Side-chain changes in a nanobody against a DUF4391 protein

The starting design is a nanobody modelled against a DUF4391 domain-containing protein from Clostridiaceae, which it meets with all three CDR loops and part of its framework. All structures and outcomes here are computed, and none has been measured.

Target sequence: MFNLPPDYEVNKKFDIKMFTTSQLTPKEKKYFKDNVVQIELKYQITGEDIASFIDEEHNCQAIMFFEVEVKDLKSAKTIGEIIQRVVKPLVVIRFFDFKGMERYCFAYKRLNKLDNTQIVIDEIIFTPISSIFLQNETKELISKYLDFDEVKNKVNKLFFYYEMFSKAAVISNRAYFFGYRGVLSSNIFYDLDTMKLLTRLFREIEGFEREKSIANTTAEKAQINMKIKNTIDKINKLTE

Starting nanobody, numbered sequentially rather than by an antibody scheme: EVQLVESGGGLVQAGGSLRLSCVASGIILSEFWVAWYRQPPGNERDWVATILNGSTSYADSVKGRFTVSRDNAKNTLYLQMNSLEPEDTATYYCWDMLRLIWGQGTLVTVSS

In CDR1, W33 rests on a hydrophobic patch formed by target F14, F19, M64, F66 and V87. In CDR2, L52 lies against target F19, T21 and V86, while N53 and S57 hydrogen-bond to the backbones of target T117 and M18, respectively. CDR3 sets W95 against target K12 and F14. From the framework, W47 covers target D15, K17 and M18, and D60 forms a salt bridge with target K17. Each variant is made from, and compared with, the best nanobody so far, called the parent.

What does F32I/R99H do to the starting design? It is predicted to strengthen binding and becomes the parent. In CDR1, F32 has no stable partner, whereas I32 leans on target K88 and P89. In CDR3, H99 gives up the arginine's faint contact with target Q61. The new nonpolar contact may explain the gain, but neither substitution is tested alone.

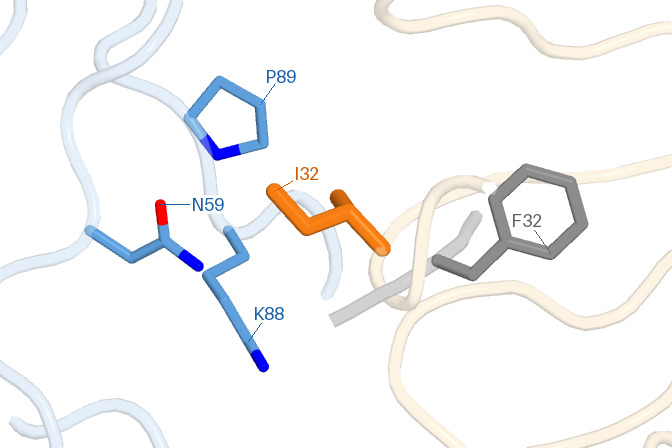
F32I near target N59, K88 and P89, with the old side chain gray, the new one orange and target residues blue. These views use one predicted model apiece and draw its polar contacts as dashes; a bond that most other predictions lack is treated as absent in the text.

How does I28T/S55G fare? The pair is computed to be favorable and is carried forward. CDR1 position 28 makes no lasting contact either way. In CDR2, G55 loses the serine's hydrogen bond to target Q23, but neighboring T56 gains backbone hydrogen bonds with target S22. Glycine's flexibility may let the two backbones settle together.

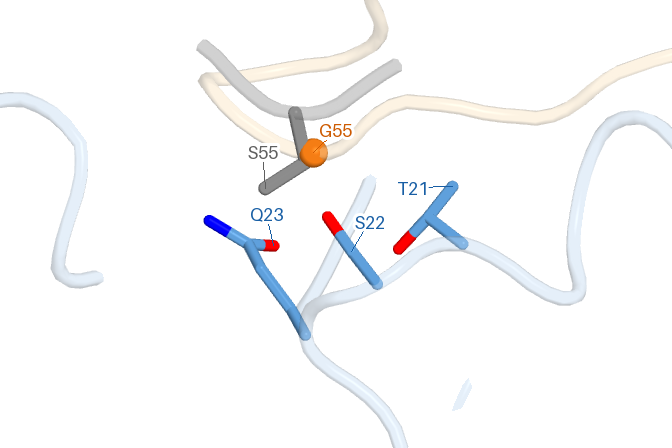
S55G beside target T21, S22 and Q23.

What follows from G54A/L98S? It is predicted to weaken binding greatly, so the parent stays. A54 in CDR2 meets target T117, while binder N53 loses contacts with target Q23 and K88. In CDR3, S98 keeps the backbone hydrogen bond to target Q44 but lacks leucine's packing against Q61. Either loop could be responsible.

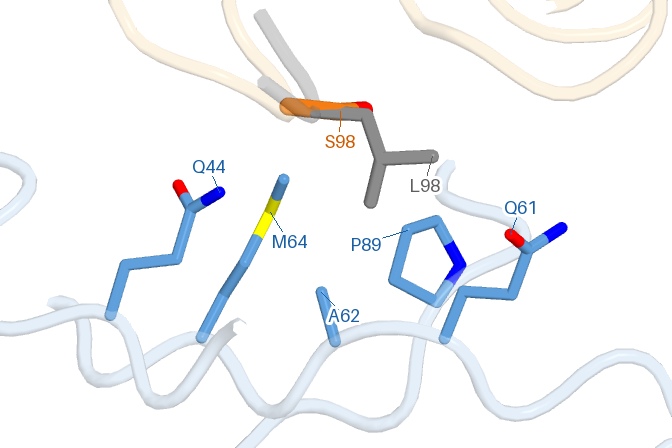
L98S among target Q44, Q61 and P89.

Does S57N/L100K help or hurt? This variant is computed to be strongly unfavorable, and no reliable binding arrangement emerges. In the parent, S57 bonds to the backbone of target M18, and L100 in CDR3 lies against target V10 and Q44. A longer amide may not fit the first site, and a charge may suit the second poorly.

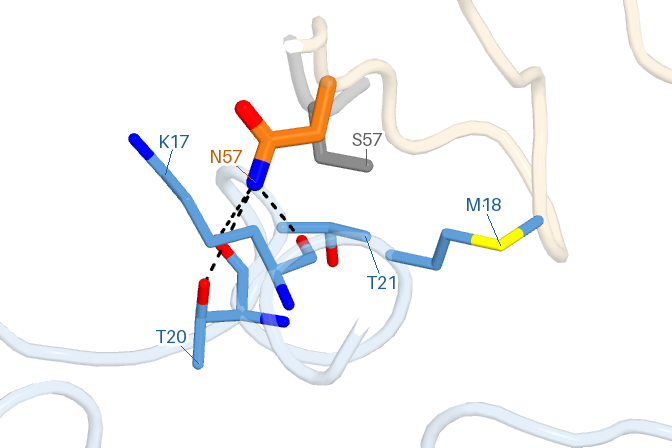
S57N near target K17, M18, T20 and T21.

What is the effect of N53S/L100G? Binding is predicted to weaken sharply. S53 still bonds to the backbone of target T117 and now touches V86, but loses the contacts with Q23 and K88. G100 has no side chain to reach target V10 and Q44. Shrinking both residues probably sacrifices useful packing.

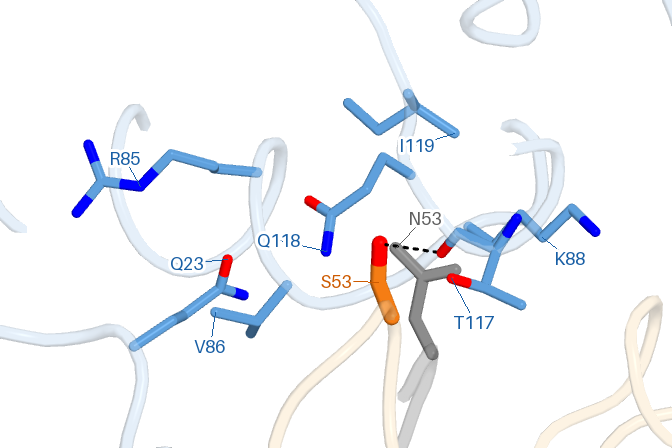
N53S amid target Q23, V86, K88 and T117.

How does G54H/S57L compare with the parent? It is computed to be far less favorable, with no dependable placement on the target. G54 only grazes target Q23 and T117, and histidine adds a ring there. Leucine removes the hydroxyl that ties binder position 57 to target M18, a plausible cost.

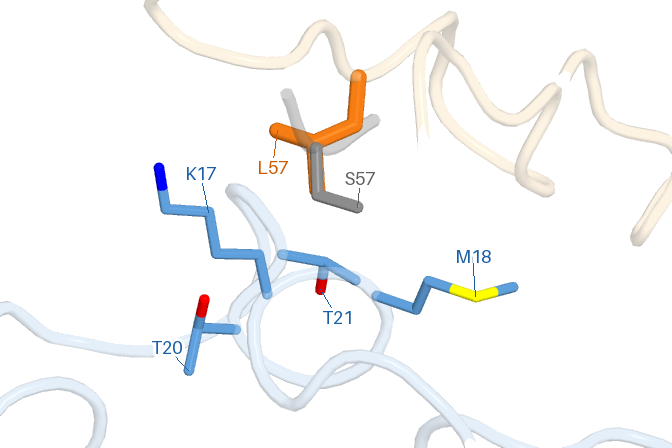
S57L alongside target M18, T20 and T21.

What happens with T50S/G55I? The pair is predicted to weaken binding severely, leaving the structure of the complex uncertain. T50 in CDR2 lightly touches target M18, and serine removes its methyl group. Branched isoleucine at 55 may hinder the close backbone approach to target S22.

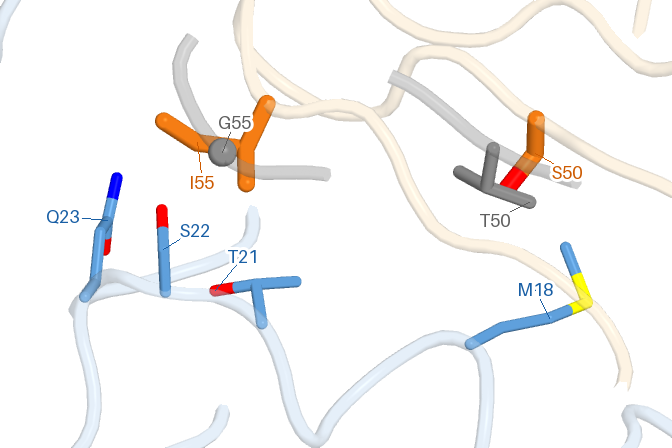
G55I and T50S with target M18, T21, S22 and Q23.

Where does L52R/S57I lead? The result is computed to be highly unfavorable, and the nanobody cannot be placed with confidence. Arginine brings a charge to where L52 nestles among target F19, T21, V86 and V87, a mostly nonpolar site. Isoleucine cannot make the side-chain hydrogen bond of S57. Both may contribute.

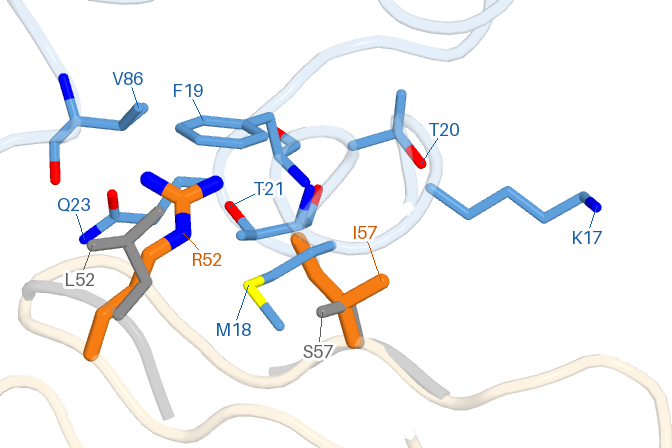
L52R/S57I laid onto the parent's pose, near target M18, F19, T21 and V86.

What does G54L/L100M bring? It is predicted to weaken binding. L54 gains packing and a backbone hydrogen bond with target Q23, so a larger residue can be accommodated here. M100 keeps target V10 but loses Q44. That loss, or reduced flexibility in CDR2, may outweigh the added contacts.

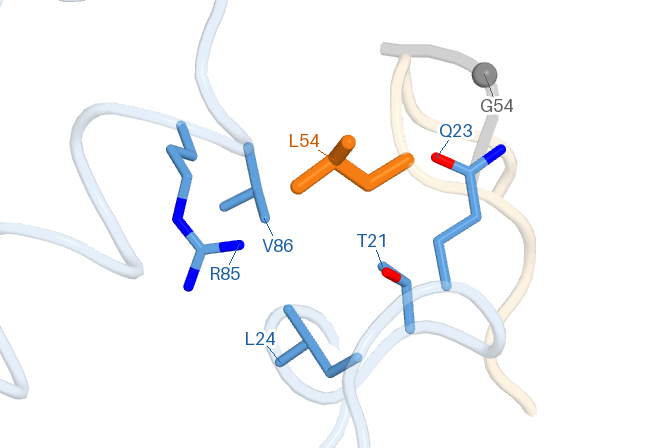
G54L near target T21, Q23 and V86, with the parent laid onto the variant's pose.

Is S30E/A35L a gain or a loss? These CDR1 substitutions are computed to be unfavorable. Unlike the parent's S30, E30 engages target K88 and T117, and L35 presses on target M18, which alanine only brushes. However, binder W33 loses target M18 and F66, and binder L52 loses target F19. The added bulk may unseat the hydrophobic center.

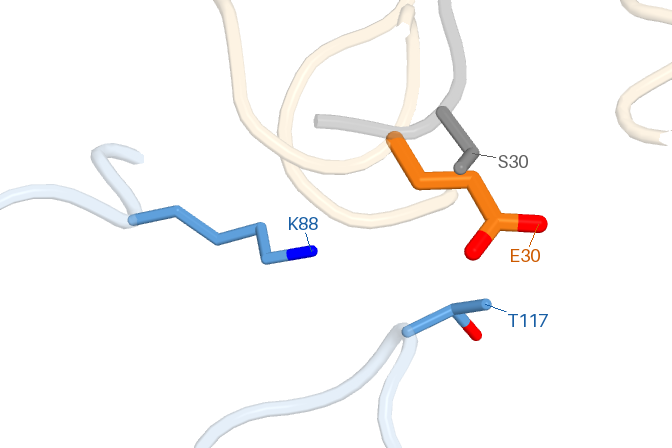
S30E next to target K88 and T117.

How does the nanobody respond to G55N/S57Y? Binding is predicted to weaken markedly, and no trustworthy complex results. The parent's small G55 and S57 lie along the target stretch from M18 to Q23. An amide and an aromatic ring may hold CDR2 too far from it.

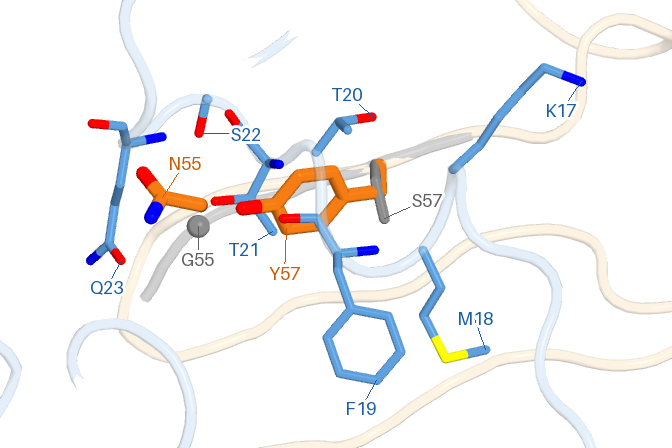
G55N/S57Y superimposed on the parent's pose, by target M18, T21, S22 and Q23.

What about G55H/S57D? This combination is computed to be very unfavorable, again without a reliable arrangement. Histidine adds bulk near target S22. Aspartate is polar but normally cannot donate a hydrogen bond, so it probably cannot replace serine against the backbone of target M18.

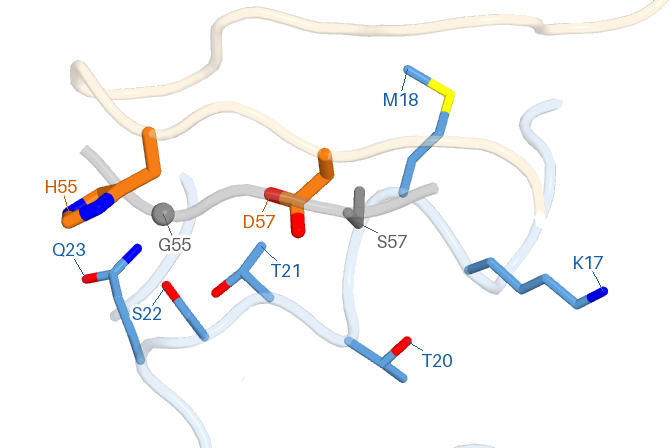
S57D and G55H facing target M18, T21, S22 and Q23.

Which way does E31R/L98I go? It is predicted to weaken binding substantially. E31 in CDR1 only skims target N59 and K88, whereas R31 makes backbone hydrogen bonds to target N59 and Q61. I98 keeps leucine's contacts and adds target P89. Yet binder W33, L52 and M97 lose target F66, F19 and L41, respectively, suggesting that gains at the edge cost central packing.

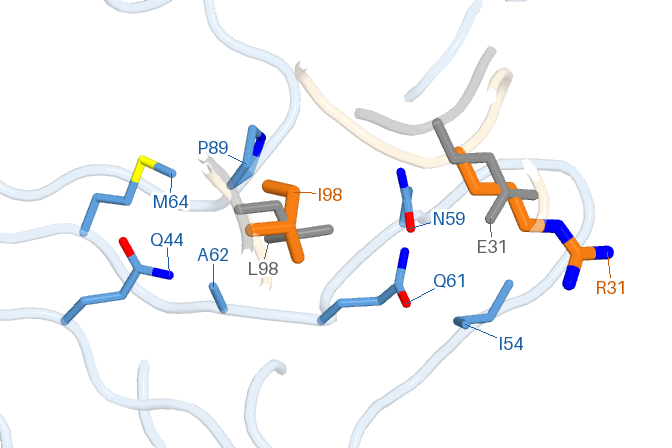
L98I and E31R with target Q44, N59, Q61 and P89.

What comes of M97G/H99N? This CDR3 pair is computed to be favorable and becomes the parent. M97 lies against target F14, L41 and F66, while G97 has only marginal contact with target Q44 and M64. Position 99 has no steady partner before or after. The contacts do not explain the improvement.

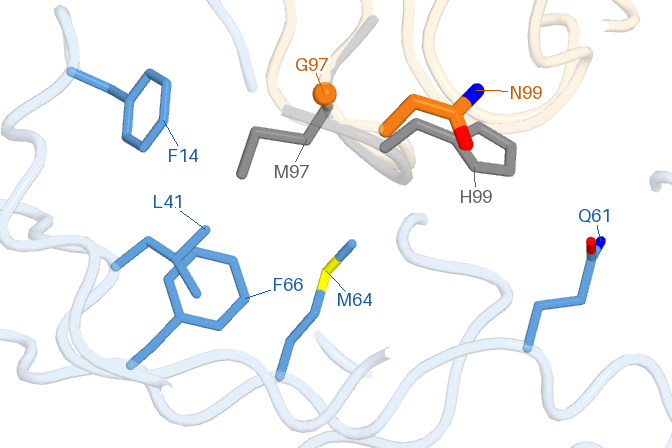
M97G and H99N near target F14, L41, M64 and F66.

How does T56S/L98F perform? It is predicted to weaken binding. S56 preserves the backbone hydrogen bonds with target S22, and F98 keeps target Q44 and Q61 while adding A62. With no contact lost, the cause is unclear.

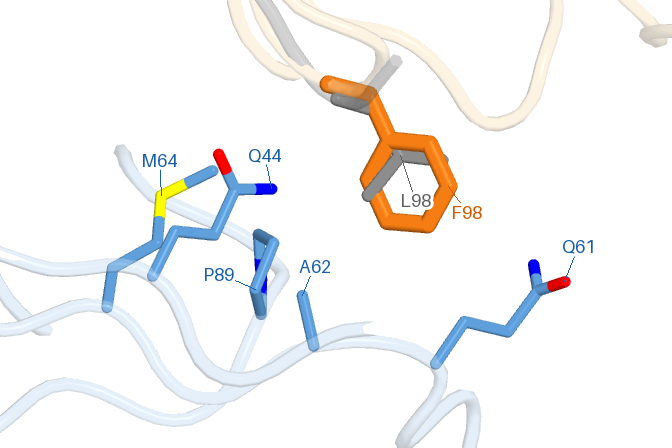
L98F beside target Q44, Q61 and A62.

What results from W33R/L98R? The variant is computed to be strongly unfavorable, and its position on the target is unresolved. The parent's W33 spans target F14, M18, F19, M64 and F66, a greasy surface that probably offers little to a charged arginine. The second arginine replaces the leucine resting on target Q61.

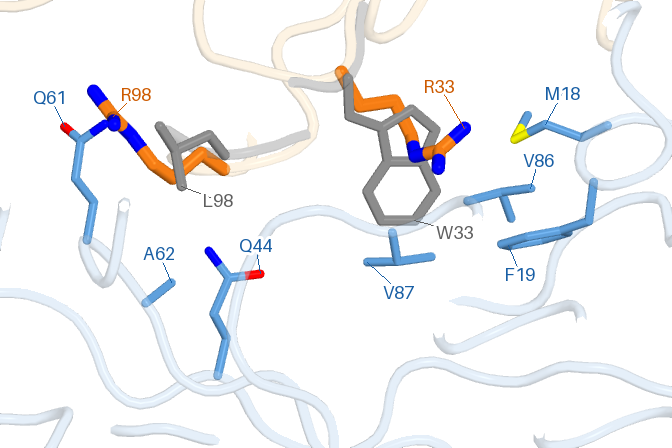
W33R/L98R laid onto the parent's pose, near target M18, F19, Q44 and Q61.

How does G55L/S57T turn out? It is predicted to weaken binding greatly, with no convincing fit to the target. Threonine retains a hydroxyl, but its extra methyl may crowd target M18 and T21. Leucine in place of the glycine near target S22 could equally account for the result.

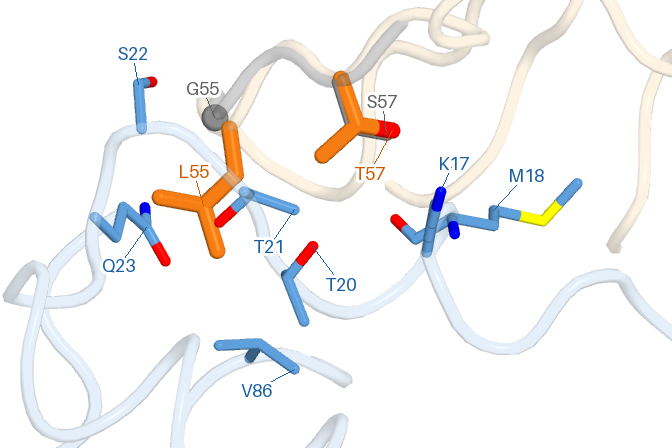
G55L/S57T superimposed on the parent's pose, by target M18, T21, S22 and Q23.

The best design overall carries I28T/F32I/S55G/M97G/R99N relative to the start, a set predicted to strengthen binding greatly. Its interface is modelled with confidence, although binder K63 sits near the like charge of target K33.

Final nanobody: EVQLVESGGGLVQAGGSLRLSCVASGITLSEIWVAWYRQPPGNERDWVATILNGGTSYADSVKGRFTVSRDNAKNTLYLQMNSLEPEDTATYYCWDGLNLIWGQGTLVTVSS

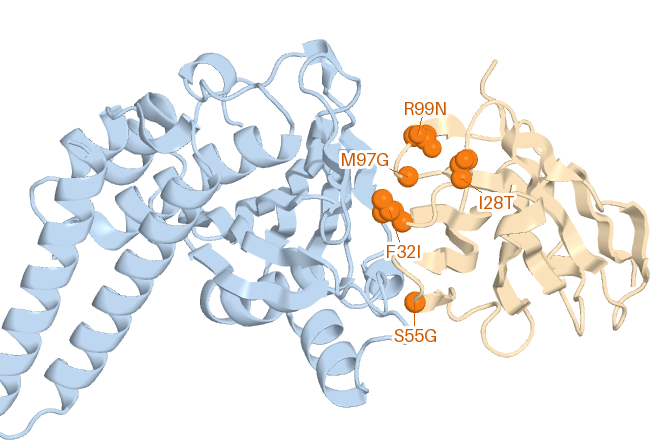
The final complex, with the target pale blue, the binder pale orange and side chains that differ from the start as orange spheres.

Against this target, the predictions favor a hydrophobic center on the binder: aromatic W33 and aliphatic L52 over the patch around target F19, flanked by W47 and W95, with acidic D60 paired to target K17. In CDR2 they favor glycines at 54 and 55, the backbone of T56 against target S22, and N53 and the small hydroxyl of S57 bonding to the target backbone. Aliphatic I32, L98 and L100 complete the binder's surface, while position 97 needs no side chain.

The predictions argue against positive charge at binder positions 33, 52, 98 and 100, bulky residues at 55, any of the tested replacements for S57, and extra edge contacts that disturb W33 or L52. Because every substitution comes paired with another, these preferences for single positions remain inferences.